# Reshaping a nanobody against a ribosome-associated protein

The target is an HPF/RaiA family ribosome-associated protein from Streptomycetaceae.

Target sequence: MSLRTRPGTEITVTTRGEVTLAAPDYARTKLLAVLERLDEPVLAARVKLTQEPRHSVTKPSTAQATIDLNGRPVRAHVAAATMQEAVDLLQERLRGRIARVRGHRNHGRHAERLGVGQDHRPQRRE

Starting nanobody, numbered sequentially along the chain: EVQLVESGGGLVQAGGSLRLSCVASGITLSNRVIAWYRQPPGNERDWVATIYQSTTFYADSVKGRFTVSRDNAKNTLYLQMNSLEPEDTATYYCWDYRNKIWGQGTLVTVSS

All structures and outcomes here are computed predictions that have not been checked by measurement.

## The binder's loops and the target's helix

The first step replaces Y with W at position 52 and Y with R at position 97, and predicted affinity goes down. In the starting binder, Y52 rests against target P7 and L32, and Y97 against target T29 and A33. The variant has no reliable bound position. A bulkier ring may fit poorly, or a charge may be unwelcome on these small, neutral residues. The starting design remains the running best.

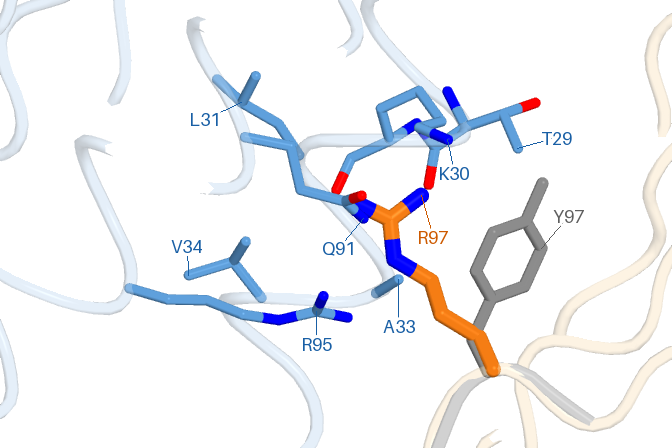
Y to R at position 97, overlaid on the earlier pose near target T29, A33 and R95, with the old side chain gray, the new one orange and target residues blue. Throughout, dashed lines are the polar contacts of just the one model drawn; the description keeps to bonds found in a majority of the models.

With V to T at position 33 and Y to N at position 52, modelled binding weakens relative to the running best. Binder V33 nestles against target L32, A33 and E36, with a backbone hydrogen bond to E36. The variant cannot be placed with confidence, perhaps because both replacements offer polar groups to the greasy target L32.

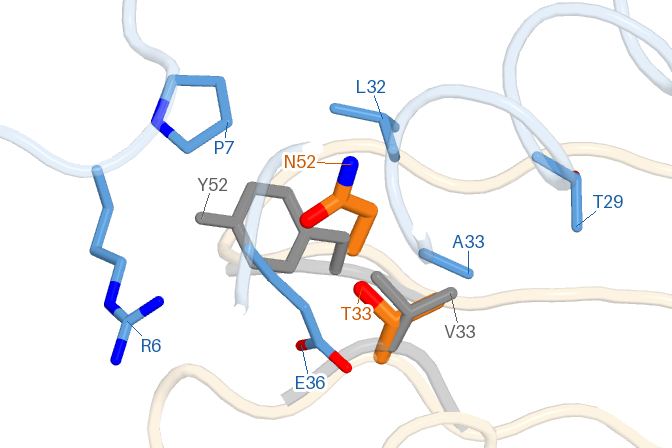
Y to N at position 52 and V to T at position 33, overlaid on the earlier pose beside target P7, L32, A33 and E36.

Against the target, the variant with N to D at position 31 and R to I at position 98 is predicted to perform worse than the running best. Binder R98 forms a salt bridge with target E36, which binder N31 only grazes. The new contacts are uncertain, but removing a positive charge and adding a negative one near a glutamate is plausibly unfavorable.

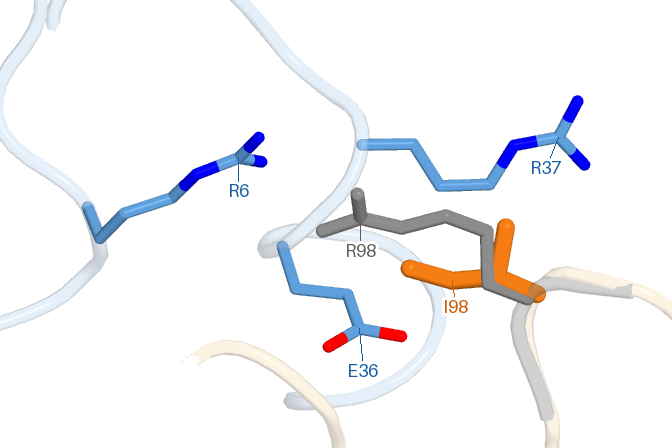
R to I at position 98, overlaid on the earlier pose near target R6, E36 and R37.

Next come A to F at position 59 and Y to F at position 97, and predicted affinity rises sharply. Binder A59 hardly reaches target A22, whereas F59 lies against it. Binder F97 keeps the contacts with target T29 and A33 while shedding a hydroxyl. Extra nonpolar contact, one less polar group to bury, or both could explain the gain. Both replacements carry forward into the new running best.

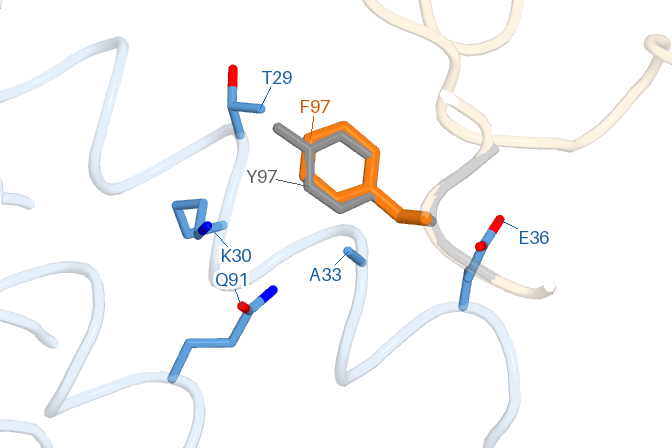
Y to F at position 97, with target T29, K30 and A33.

## Around target T29, L32 and A33

After V to G at position 33 and K to E at position 100, computed binding is much weaker than for the running best. Binder K100 sits near the like-charged target R95, so reversing its charge looks helpful on paper. Glycine, however, removes the side chain that meets target L32 and A33, which may outweigh any benefit. No dependable pose emerges to settle the matter.

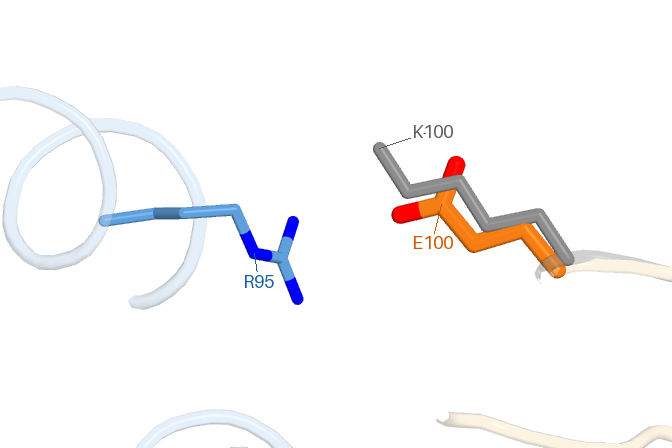
K to E at position 100, overlaid on the earlier pose near target R95.

The variant with Y to Q at position 52 and F to L at position 97 is expected to perform far worse than the running best. In that design, binder Y52 touches target L32 and E36, while binder F97 covers target T29 and A33. The variant's placement is unclear. Glutamine and leucine may be poor substitutes for two broad, flat rings.

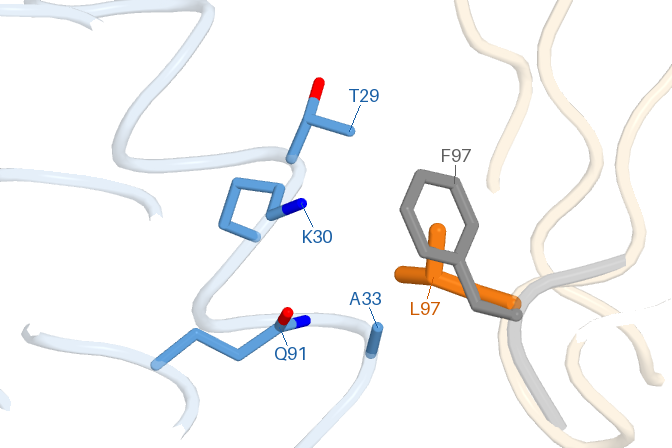
F to L at position 97, overlaid on the earlier pose beside target T29, K30 and A33.

Pairing V to A at position 33 with F to L at position 57 sends predicted affinity steeply down. Binder F57 lies across target D25, R28 and L32, and binder V33 also touches that leucine. Trimming both could leave it poorly covered, although the variant gives no trustworthy pose and the two effects cannot be separated.

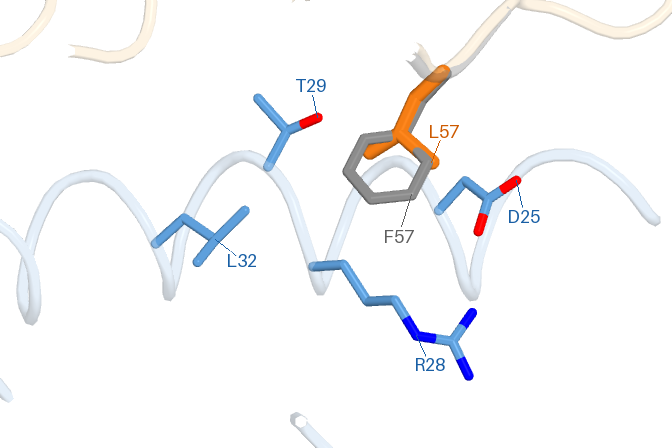
F to L at position 57, overlaid on the earlier pose near target D25, R28, T29 and L32.

With N to K at position 31 and F to T at position 57, modelled binding weakens greatly relative to the running best. A lysine might attract target E36, which binder N31 only brushes, but the small, polar threonine probably cannot cover the ring's patch on target D25, R28 and L32. The new arrangement is unresolved.

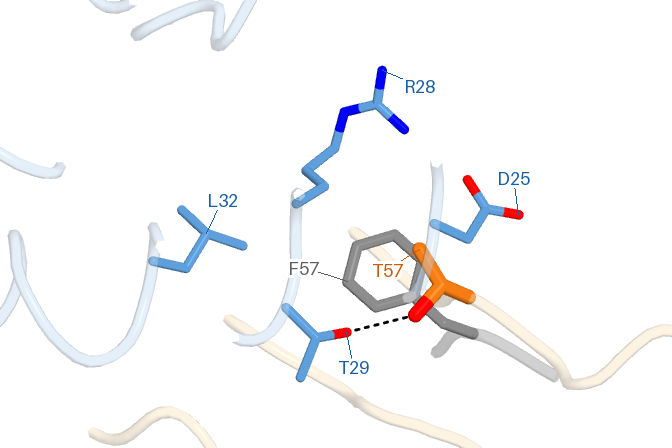
F to T at position 57, with target D25, R28, T29 and L32.

Against the target, the variant with F to Y at position 97 and K to I at position 100 is predicted to fare far worse than the running best. It returns a hydroxyl to the ring facing target T29 and A33 and removes the like charge near target R95. No convincing pose results. The hydroxyl may be costly, or the lysine may serve a purpose its contacts do not reveal.

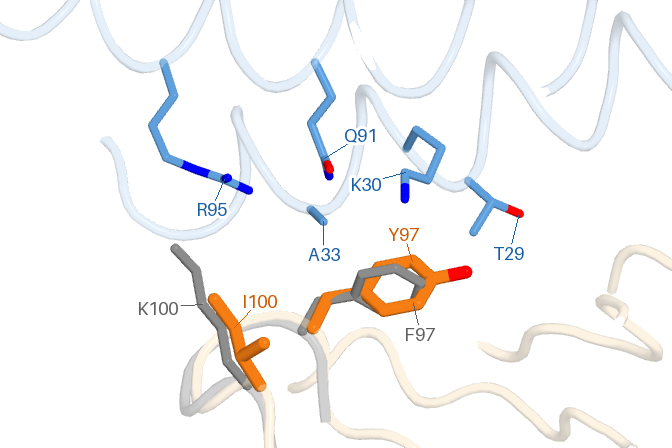
F to Y at position 97 and K to I at position 100, overlaid on the earlier pose near target T29, A33 and R95.

## Along the helix from target A22 to E36

For R to K at position 32 with F to A at position 59, predicted affinity drops sharply. Either residue at binder position 32 only skims target E36. Alanine at 59 gives up most of the contact with target A22, which seems the likelier cause. Binder D60 gains a hydrogen bond to the backbone of target L21, apparently too little to compensate.

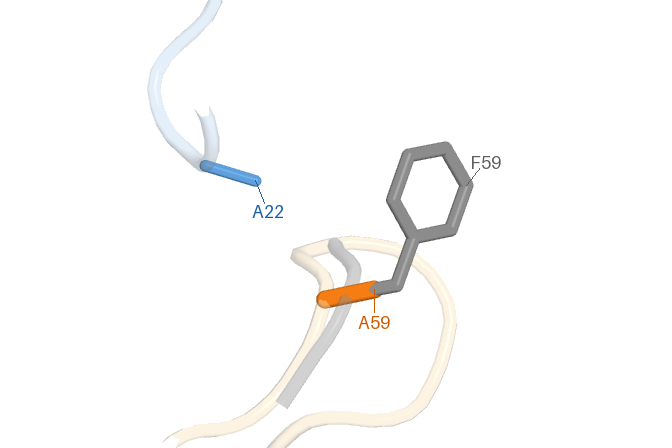
F to A at position 59, with target A22.

The next step combines Y to H at position 52 with F to N at position 97, and computed binding falls far below the running best. The old rings cover target L32 and E36, and target T29 and A33, respectively. Their successors cannot be located reliably, but smaller, more polar side chains probably suit this largely nonpolar surface less well.

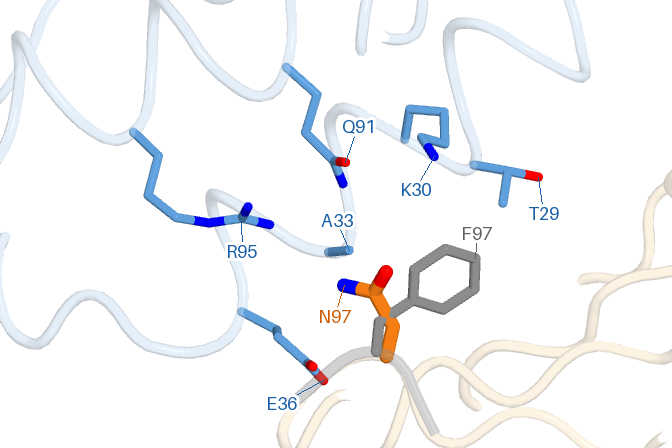
F to N at position 97, overlaid on the earlier pose beside target T29, A33 and E36.

The variant carrying T to V at position 50 and F to S at position 97 is expected to do far worse than the running best. Binder T50 touches target T29 and hydrogen bonds to it. Valine has a similar shape but no hydroxyl, while serine removes the ring next to the same target threonine. The pose is uncertain, possibly because both kinds of contact suffer at once.

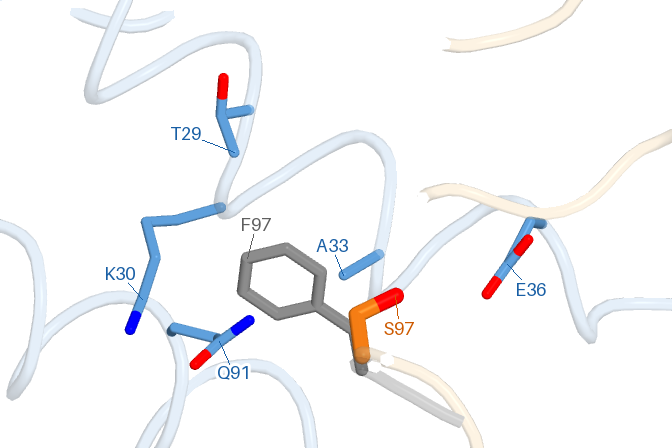
F to S at position 97, overlaid on the earlier pose near target T29, K30 and A33.

With S to E at position 30 and F to L at position 57, predicted affinity goes up. Binder position 30 makes no lasting target contact before or after. Binder L57 retains target D25 and R28 but trades target L32 for T29, which binder W47 now reaches too. A snugger fit around that threonine may help, though the glutamate could also contribute.

This pair joins the running best. The same leucine appeared earlier alongside alanine at position 33, which now looks the more suspect partner in that step.

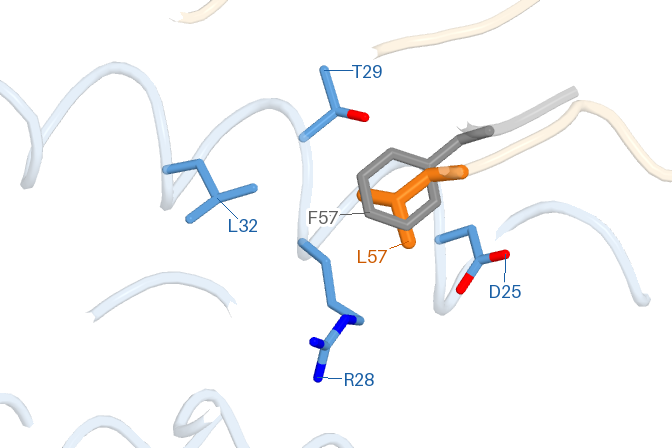
F to L at position 57, with target D25, R28, T29 and L32.

## The binder's CDR2 loop and its neighbors

Following Y to G at position 52 and L to N at position 57, modelled binding is greatly weakened relative to the running best. Glycine deletes the ring against target L32 and E36, and asparagine puts an amide where leucine meets target D25, R28 and T29. No clear binding mode remains, plausibly because so much nonpolar surface is gone.

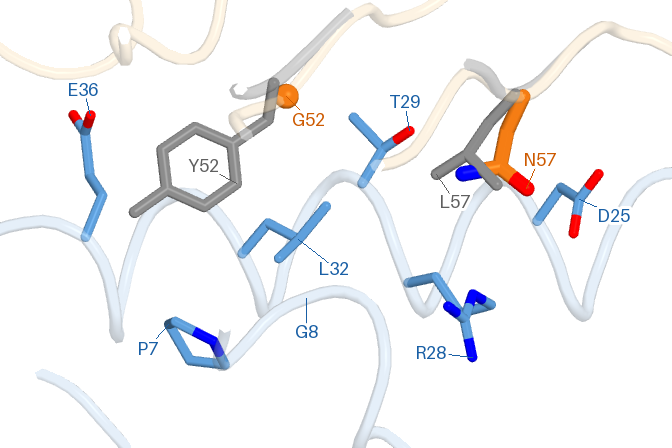
L to N at position 57 and Y to G at position 52, overlaid on the earlier pose near target D25, R28, T29, L32 and E36.

Against the target, the variant with V to A at position 33 and F to A at position 59 is predicted to perform far worse than the running best. Binder V33 meets target L32, A33 and E36, while binder F59 meets target A22. The new contacts are unknown, but two alanines probably loosen both ends of the interface.

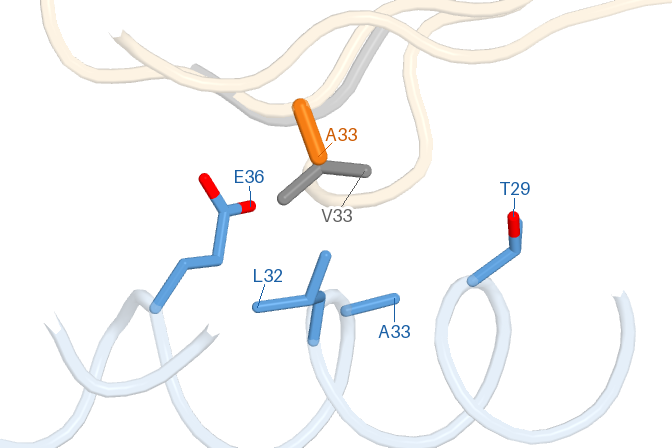
V to A at position 33, overlaid on the earlier pose beside target L32, A33 and E36.

Combining L to N at position 57 with F to A at position 59 takes predicted affinity a long way down. Together, the original side chains cover target A22, D25, R28 and T29. The variant finds no well-defined pose, which suggests that an amide and a methyl group cannot stand in for this hydrophobic strip of the binder.

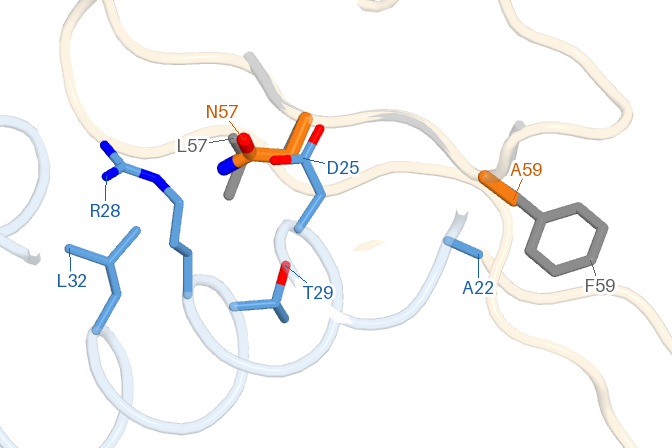
L to N at position 57 and F to A at position 59, overlaid on the earlier pose near target A22, D25, R28 and T29.

With Y to L at position 52 and F to L at position 97, computed binding is much weaker than for the running best. Both leucines are hydrophobic, yet the variant cannot be confidently seated on target T29, L32, A33 and E36, where the rings lay. Shape or reach therefore seems to matter at one or both positions.

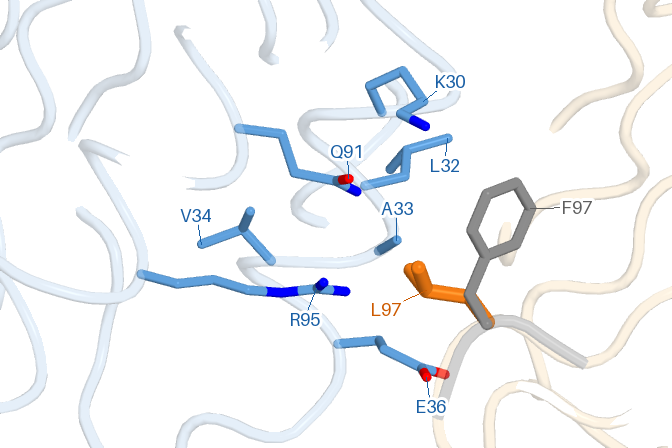
F to L at position 97, overlaid on the earlier pose near target K30, L32, A33 and E36.

The variant with R to K at position 32 and T to I at position 55 is predicted to perform on par with the running best. Binder position 32 still just skims target E36. Binder I55 reaches target L32, where threonine had no steady contact. Meanwhile, binder V33 loses its backbone hydrogen bond to target E36, and binder W47 loses touch with target T29. Gains and losses may cancel, and neither replacement is kept.

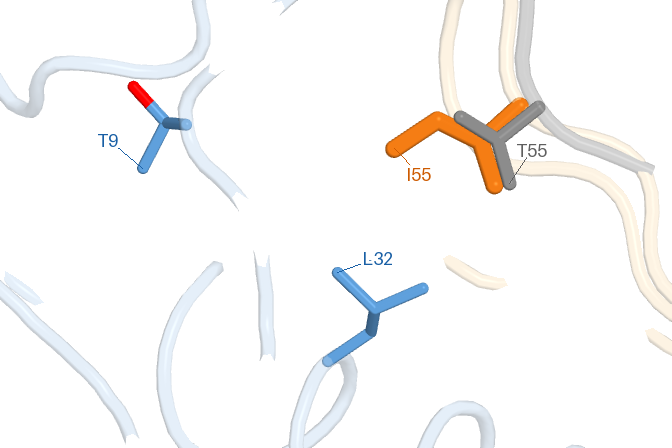
T to I at position 55, with target T9 and L32.

For Y to D at position 58 with F to L at position 59, predicted affinity is sharply down. Binder position 58 only grazes target D25 in either form, while binder L59 keeps little of the ring's contact with target A22. That loss may be responsible, as may repulsion between the two aspartates.

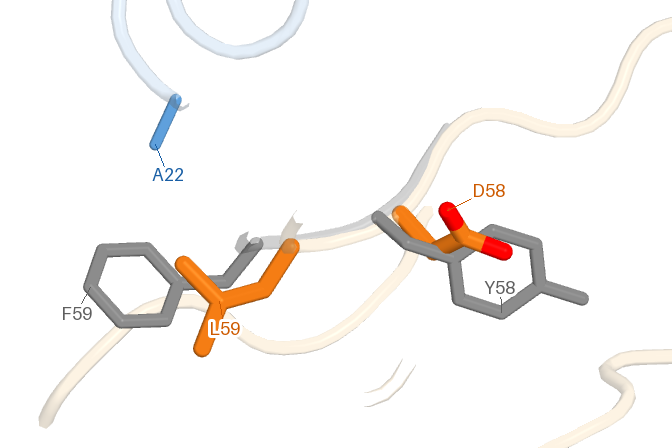
F to L at position 59 and Y to D at position 58, with target A22.

## The whole interface

The best design overall carries S to E at position 30, F to L at position 57, A to F at position 59 and Y to F at position 97. It is predicted to bind far better than the starting nanobody, with moderate confidence in the modelled interface.

Final sequence: EVQLVESGGGLVQAGGSLRLSCVASGITLENRVIAWYRQPPGNERDWVATIYQSTTLYFDSVKGRFTVSRDNAKNTLYLQMNSLEPEDTATYYCWDFRNKIWGQGTLVTVSS

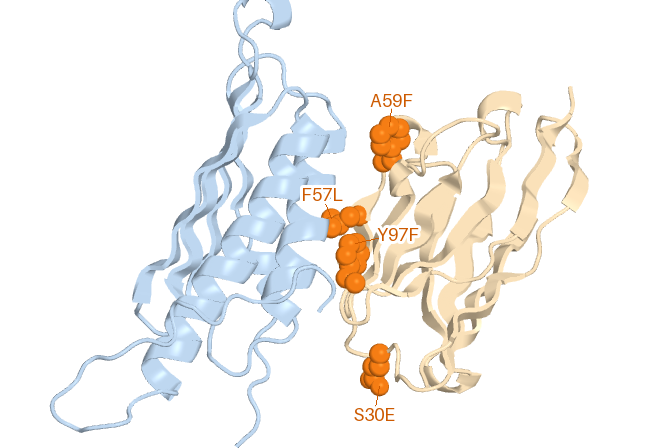
The whole final complex, with the target pale blue, the binder pale orange and side chains that differ from the start as orange spheres.

The predictions favor a binder that lays well-fitted, mostly nonpolar side chains along the target helix from A22 to E36. Every step changes two residues, so preferences at single positions are inferences. On the binder, they point to phenylalanine at 59 against target A22, phenylalanine at 97 over target T29 and A33, and tyrosine at 52 with valine at 33 around target L32. Binder position 57 appears to suit a hydrophobic residue, with leucine favored in the company of E30 and V33.

Polar contacts complete the modelled interface. Binder T50 hydrogen bonds to target T29, and binder R98 and K63 form salt bridges with target E36 and D25, respectively. Binder K100 remains near target R95, and neither variant that removes this like charge is predicted to bind better.

The predictions disfavor shrinking binder positions 33 and 59, swapping the rings at 52 and 97 for smaller or more polar side chains, and making position 57 polar. They favor keeping both ends of the helix covered, with the hydrogen bond to target T29 and the salt bridge to target E36 intact.